# Mutating a helical minibinder against XisI

The target was the XisI protein from Chloroflexota.

Target sequence: MDQIKQFQTAIKKVLQEYLGHFSSSKEKPIETILSTDDQHGVYMVLKNGWRGKDRIQNILIFIRLVNEKVWVEEDWTDFDVVGRLIEMGIPQDRIVLAFHHPDMRPLTEFATA

Starting binder: SLEEEIKEIRREARILQMALESFDVTMKKLIREARAAGSEIVDRLKRIFQRTKRLFQEELWMLIQRLRAVEEELKKQQ

Predicted structure:
Amino acid sequence: MDQIKQFQTAIKKVLQEYLGHFSSSKEKPIETILSTDDQHGVYMVLKNGWRGKDRIQNILIFIRLVNEKVWVEEDWTDFDVVGRLIEMGIPQDRIVLAFHHPDMRPLTEFATA
Amino acid sequence: SLEEEIKEIRREARILQMALESFDVTMKKLIREARAAGSEIVDRLKRIFQRTKRLFQEELWMLIQRLRAVEEELKKQQ
């Protein structure tokens, strides 16, 4: 119980840190949006807007908290989200690199599921 | 120096991230246009998009792991 709340807090801090470091989000027609849902364990950073005629709409970071493990589903950033999660106290063996094919996950120190 | 190596890796990671964003924009536009035209290739474009996106993500991950390793080595020298 307390561990889940600690993980939720760590995830939100890491994502908020990314947003603070990302200066291109202000005064442009493109928004960078943090969406958090502790009830369902879903945490997302999204870009949404237009760059001229180009539709900018993509998930930059997508993290789930499932079965007391942190699933990193998407990370399109040049920010070391995983490293920051570890520094915030989430053990490496509680993090799943979900963007890796499951067959590749046992080759690392990260959780397989 | 390790500090110079860190700066170069970060630059490469940003270039790759920008390339991934550009690819995402382009593929979504192509898929939207193909769908509006009733093209039979929409599902093929979606599969190509997802497969290529995953390869970009893997490359970015590998680059960030190199960055972490160099940063740890720098900490040992301090």
């Amino acid at each position: 119980m307390d561990q889940i709340k600690q993980f939720q807090t760590a995830i939100k801090k890491v994502l908020q840190e990314y947003l603070g470091h990302f200066s291109s989000s202000k005064e442009k027609p493109i928004e960078t949006i943090l969406s958090t849902d502790d009830q369902h364990g879903v945490y997302m950073v999204l870009k949404n807007g237009w760059r001229g005629k180009d539709r900018i709409q993509n998930i930059l970071i997508f993290i789930r908290l499932v079965n007391e493990k942190v699933w990193v589903e998407e990370d399109w950033t040049d920010f070391d989200v995983v490293g920051r999660l570890i520094e915030m106290g989430i053990p490496q063996d509680r993090i799943v690199l979900a963007f890796h094919h499951p067959d590749m996950r046992p080759l690392t120190e990260f959780a397989t599921a | 120096s390790l500090e110079e190596e860190i700066k170069e890796i970060r630059r490469e990671a940003r270039i790759l991230q920008m390339a991934l964003e550009s690819f995402d924009v382009t593929m979504k536009k192509l898929i939207r246009e193909a769908r509006a035209a009733g093209s039979e290739i929409v599902d093929r474009l979606k599969r190509i998009f997802q497969r290529t996106k995953r390869l970009f993500q893997e490359e970015l991950w590998m680059l960030i792991q190199r960055l972490r390793a160099v940063e740890e080595e720098l900490k040992k020298q301090q």

None of these binders was made or tested, so every structure and binding effect here is a prediction.

1. In the R14E, V25L and R54E variant, predicted recognition of the target was poorer than for the parent sequence (the best design so far, here the starting binder). Binder R14 had formed a salt bridge with target D78, while V25 lay against target D54 and R54 grazed target F99. Glutamate at 14 may have repelled D78, but the variant could not be placed reliably on the target, and it was dropped.

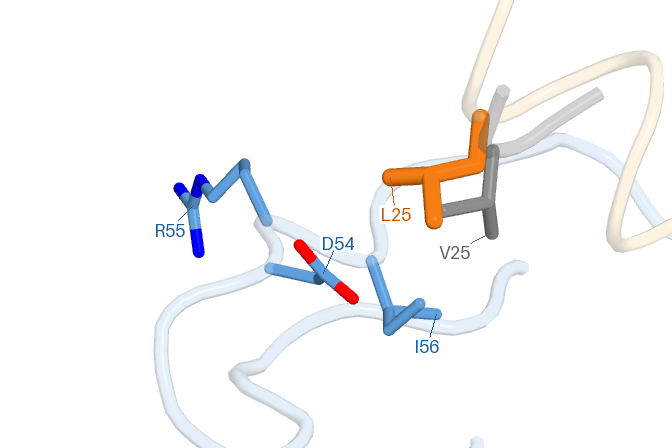
V25L beside target D54, R55 and I56, with the old side chain gray, the new one orange and target residues blue. Here and below, any dashes link polar atoms that lie close in one sampled model; a bond that most other predictions lack is treated as absent in the text.

2. Once L20W and K53M were in the sequence, affinity was predicted to be essentially unchanged. Both original residues had rested against target W76. Tryptophan and methionine could plausibly cover that ring too, but the binding geometry was too uncertain to show it. The parent sequence stayed.

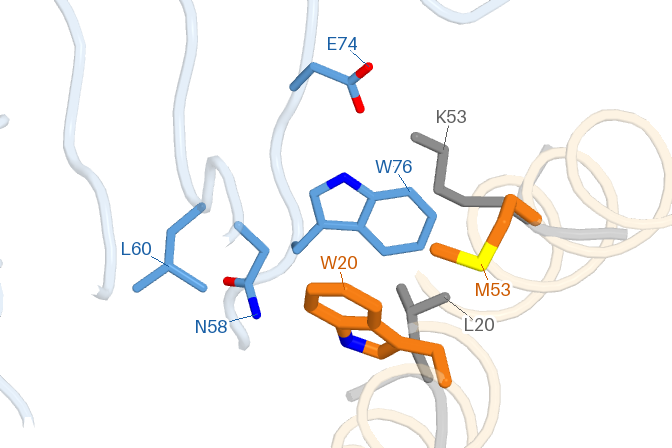
L20W and K53M with target N58, L60, E74 and W76.

3. For the E58Y, L60Y and W61I variant, computed binding affinity declined. Binder E58 had hydrogen-bonded to target H100, binder L60 had touched target W76, and W61 had nestled among target V82, L97, F99, H100 and F110. Isoleucine probably underfilled that largely hydrophobic site, although with three mutations and no dependable model the cause remained open. None was kept.

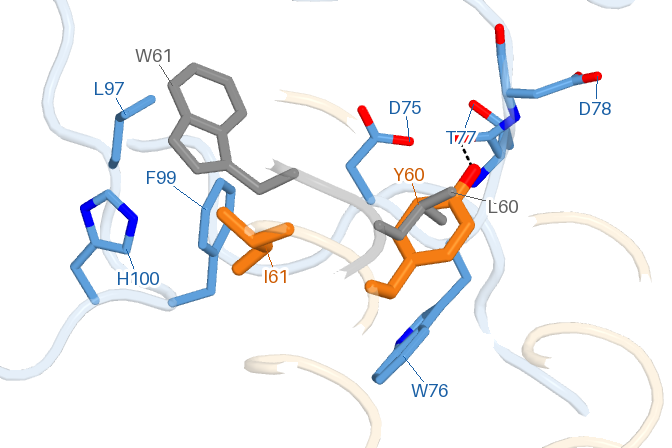
W61I and L60Y with target W76, T77, L97, F99 and H100.

4. With L20F, K53M and E58I in place, predicted binding was weaker than for the parent sequence, which was retained. The first two altered side chains lying against target W76, and the third removed the carboxylate that bonded to target H100. No trustworthy arrangement emerged to show which mattered.

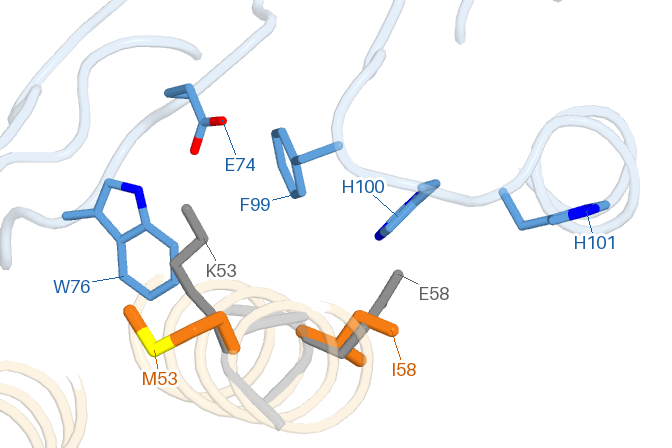
K53M and E58I with target E74, W76, F99, H100 and H101.

5. For the L20V, E21T and Q57V variant, modelled affinity fell relative to the parent sequence. Binder E21 had paired with target K47 and R51, Q57 had hydrogen-bonded to target E74, and both L20 and Q57 had leaned on target W76. The shorter replacements probably lacked the reach and chemistry for those roles, though their placement was unresolved. They were discarded.

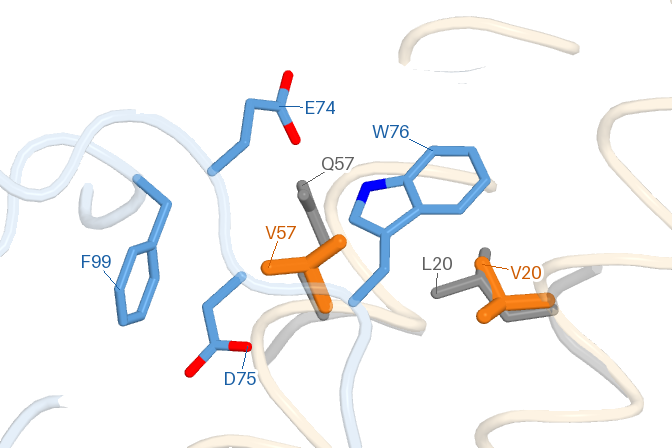
Q57V and L20V, laid onto the earlier design's pose, with target E74, D75, W76 and F99.

6. In the A13K and E21D variant, recognition was predicted to be poorer, so the starting binder remained the parent sequence. Binder A13 had only brushed target D78. Aspartate preserved the charge at 21 but, being one carbon shorter, may have struggled to reach target K47 and R51. The model was too uncertain to confirm this.

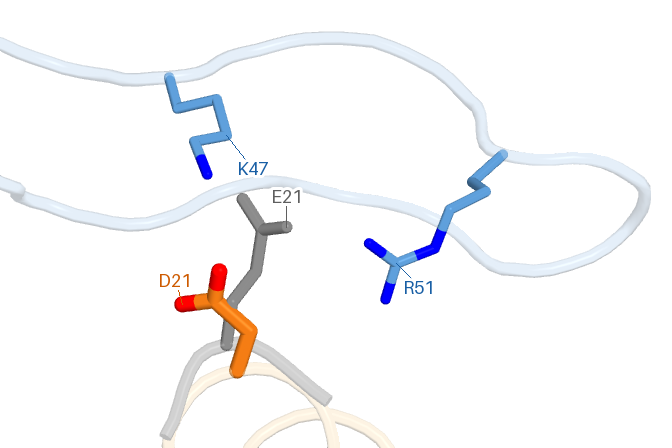
E21D with target K47 and R51.

7. Once L20R and L60F were in the sequence, expected affinity was higher, and this became the parent sequence. Both leucines had packed against target W76. R20 kept that contact and also reached target N58, hydrogen-bonded to the I59 backbone and formed a salt bridge with E74. Arginine seemed well suited here, with a long stem for the ring and a charged tip for the acid. Binder F60 spread across target W76 and T77.

Elsewhere, binder R10 replaced R14 as the partner of target D78, F56 met target W76, and binder Q57 bonded to the target D75 backbone. Binder Q17 and D24 lost their packing against target T77 and W76, respectively. Neither mutation could be credited alone.

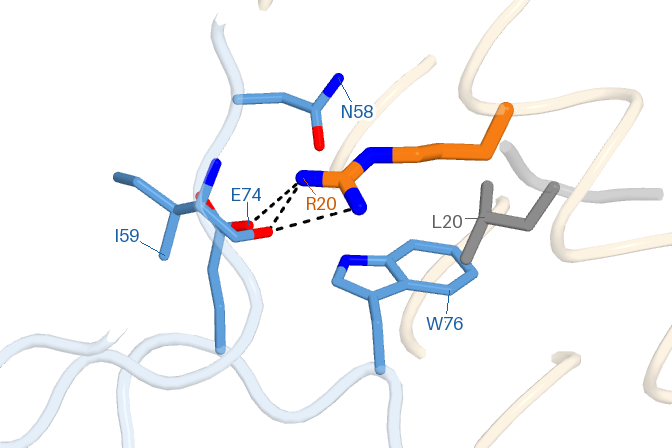
L20R with target N58, I59, E74 and W76.

8. For the R20D and R54Y variant, predicted affinity declined sharply, and both were rejected. Aspartate put a short, negative side chain where binder R20 had paired with target E74, making repulsion a likely cause. Binder R54, which had lain against target F99, was replaced too, and no reliable complex was obtained.

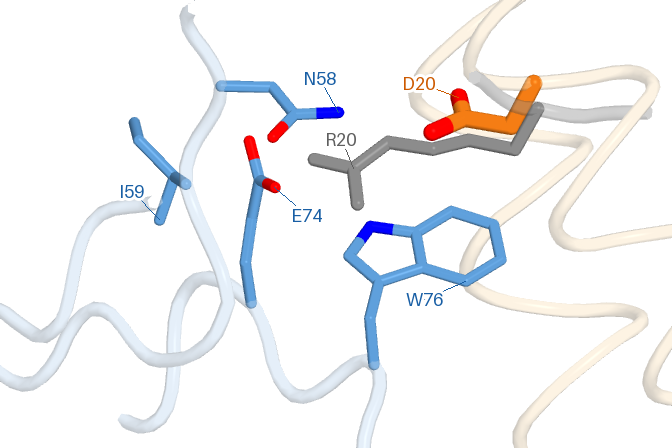
R20D with target N58, I59, E74 and W76.

9. With R20Y, E58L and I64E in place, modelled binding was far weaker than for the parent sequence, which stayed. Tyrosine could not reproduce the salt bridge to target E74, and I64E put an acid where isoleucine had touched target D78. Binder E58 had contacted target F99 and the H101 backbone. The charge changes at 20 and 64 were plausible culprits, but the new contacts could not be established.

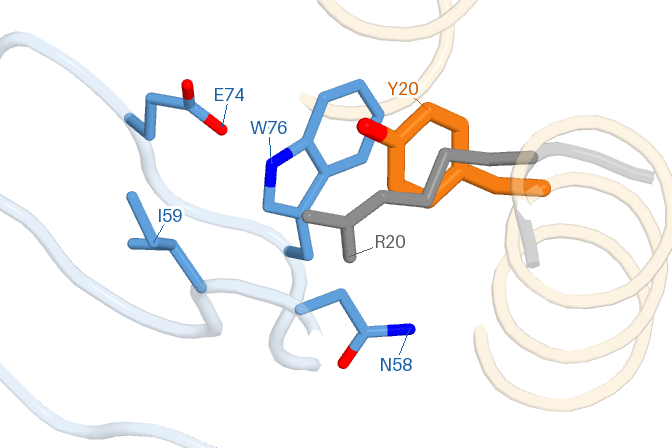
R20Y with target N58, I59, E74 and W76.

10. For the R10K and V25L variant, computed affinity fell relative to the parent sequence, and neither was kept. Lysine might have paired less well than binder R10 with target D78, or leucine might have fitted less well than V25 against target D54. The binding mode was unclear, and as in round 1, V25L had not been tried alone.

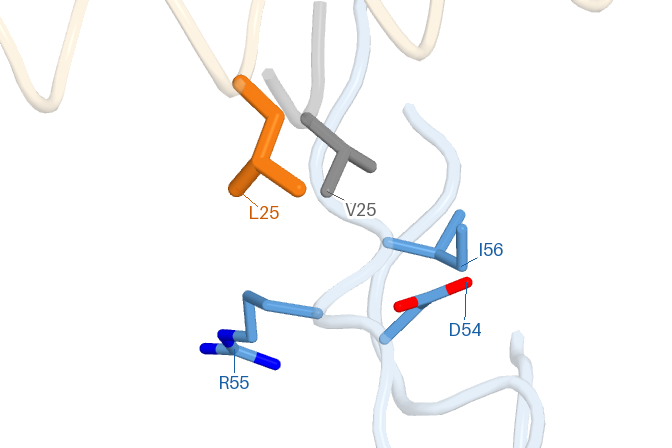
V25L with target D54, R55 and I56.

11. In the D24S, R54P and F60Y variant, predicted recognition was much poorer. Binder D24 had only skimmed target Q57 and N58, whereas R54 lay on target F99 and F60 on target W76 and T77. Proline probably disrupted the second helix, and the tyrosine hydroxyl may have been costly to bury. No dependable structure supported either explanation, and the variant was dropped.

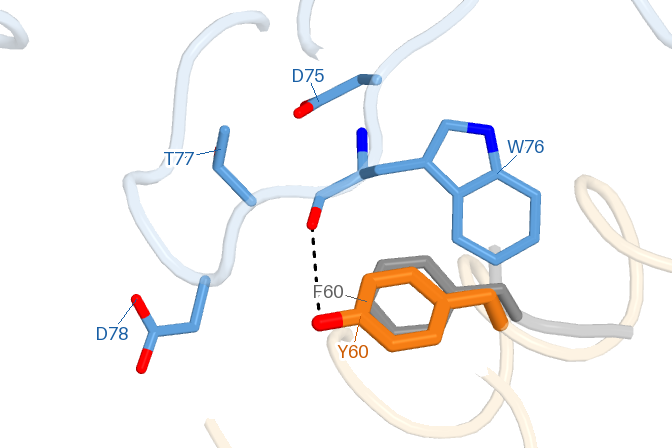
F60Y with target D75, W76, T77 and D78.

12. Once E8A, K53I and F56M were in the sequence, predicted affinity was higher, and all were carried forward. Binder position 8 made no lasting target contact, I53 grazed target W76 as lysine had, and M56 took over phenylalanine's packing against that ring. Binder R20 gained a hydrogen bond to target N58. A better fit around W76 was possible, but these small differences did not clearly explain the gain.

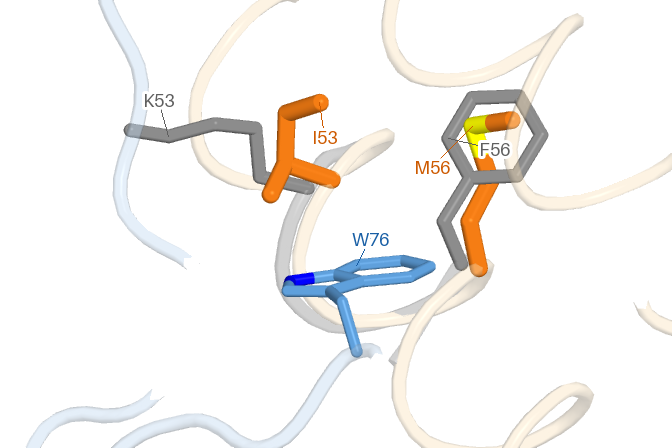
F56M and K53I with target W76.

13. For the Q17R and R51E variant, modelled affinity improved, giving a new parent sequence. Binder R17 kept glutamine's hydrogen bond to the target W76 backbone and added packing against that residue, perhaps through its greater length. Binder position 51 stayed out of the interface. Meanwhile, binder R54 gained a bond to the target F99 backbone, and R20 lost its hydrogen bonds to target N58 and I59, suggesting that those were dispensable.

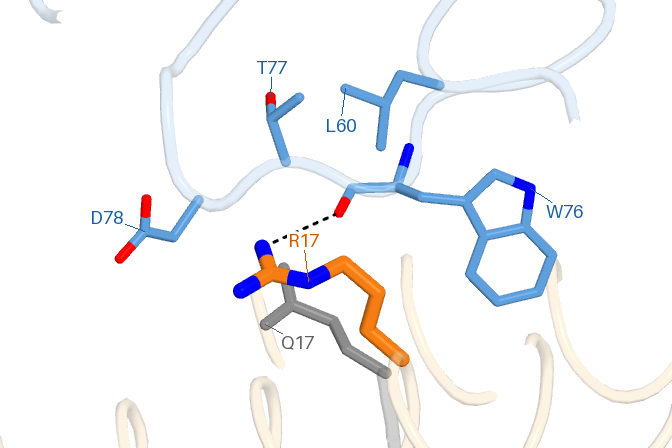
Q17R with target L60, W76, T77 and D78.

14. With A13M, K46E and E58L in place, predicted binding was stronger than for the parent sequence, and the set was adopted. Binder M13 reached target D78, which alanine had not steadily touched. L58 lay against target F99 and H100 as glutamate had, plausibly a better match for those rings, and position 46 stayed clear of the target. Binder I64 and R68 lost packing against target D78 and D80, respectively. Since E58L also appeared in round 9, that loss more likely came from its companions.

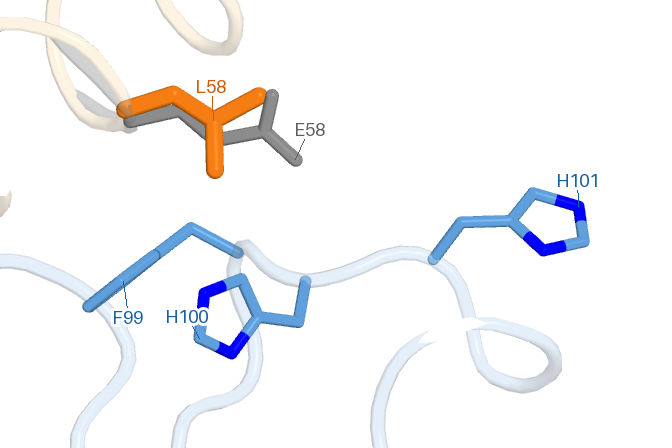
E58L with target F99, H100 and H101.

15. For the S22D, R32D and V70A variant, computed affinity rose relative to the parent sequence, and all were kept. None of the original residues had steadily touched the target. Binder D22 now formed a salt bridge with target R51, positions 32 and 70 remained uninvolved, and binder L67 settled against target D78. The new charge pair was the most direct explanation, although it was not isolated.

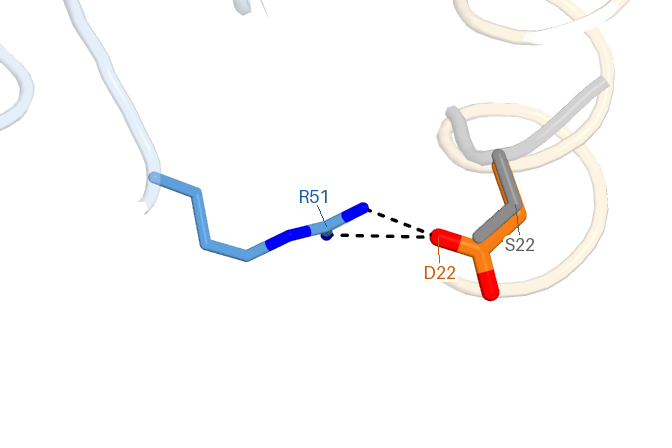
S22D with target R51.

16. In the E3K, R54Q and L74Y variant, predicted recognition was intact but no better, so the parent sequence stayed. Binder Q54 reproduced arginine's packing and backbone hydrogen bond at target F99, suggesting that this contact needed no positive charge. Binder positions 3 and 74 had no persistent target contact before or after.

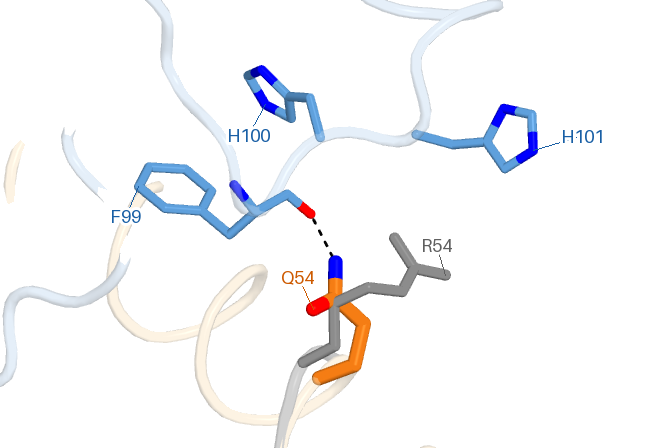
R54Q with target F99, H100 and H101.

17. Once D24G, F60M and R68L were in the sequence, expected affinity was lower, and the variant was rejected. Binder F60 had spanned target D75, W76 and T77, whereas methionine touched only W76. L68 met target D80 without arginine's salt bridge. G24 lost a glancing contact with target Q57 and N58 and may have loosened the helix.

Binder R17 and K28 also lost their bonds to the target backbone, and L67 left target D78. New packing by binder I53 on target W76, and by I64 on target D78 and D80, apparently did not compensate.

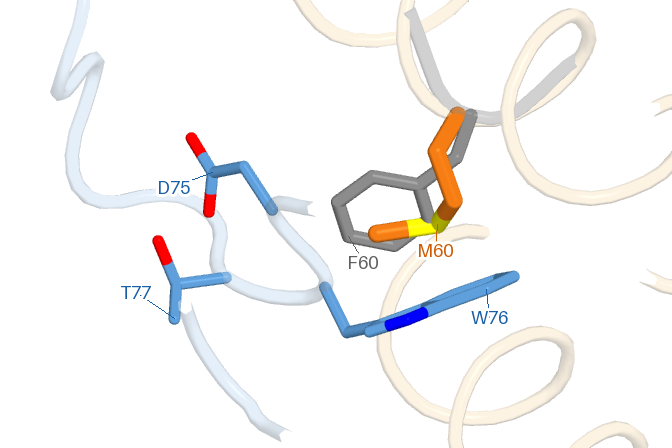
F60M with target D75, W76 and T77.

The best design came from round 15 and was predicted to bind far better than the starting binder, with a confidently modelled interface.

Final binder: SLEEEIKAIRREMRILRMAREDFDVTMKKLIDEARAAGSEIVDRLERIFQETIRLMQLEFWMLIQRLRAAEEELKKQQ

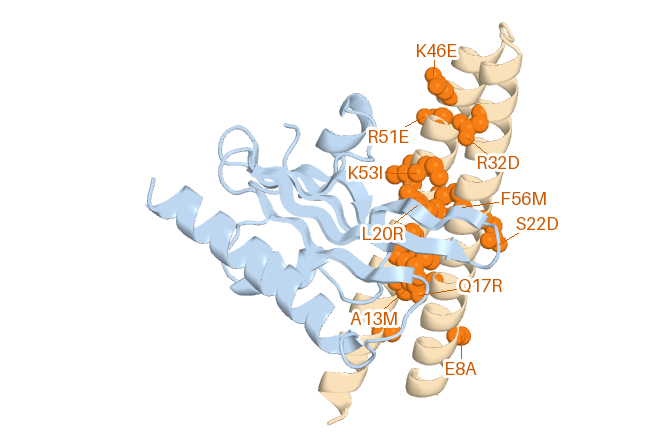
The final complex, with the target pale blue, the binder pale orange and side chains that differ from the start as orange spheres.

Overall, the predictions favored surrounding target W76 with long or aromatic side chains: binder R17, R20, M56, Q57 and F60. On the neighboring patch, they favored a large aromatic at binder 61 against target V82, L97, F99 and F110. Leucine suited binder 58, and either arginine or glutamine at 54 bonded to the target F99 backbone.

They also favored complementary charges. Binder arginines at 10, 20 and 68 faced target D78, E74 and D80, respectively, while binder E21 paired with target K47 and R51, and D22 with R51. Binder M13 and L67 added packing against target D78.

Because mutations always came in groups, the things to avoid were inferences. The predictions disfavored variants that put acids near target E74 or D78, replaced binder R20, shortened E21, Q57 or W61, or introduced proline or glycine into a helix. Variants with leucine at binder 25, or tyrosine or methionine at 60, were also predicted to bind more weakly.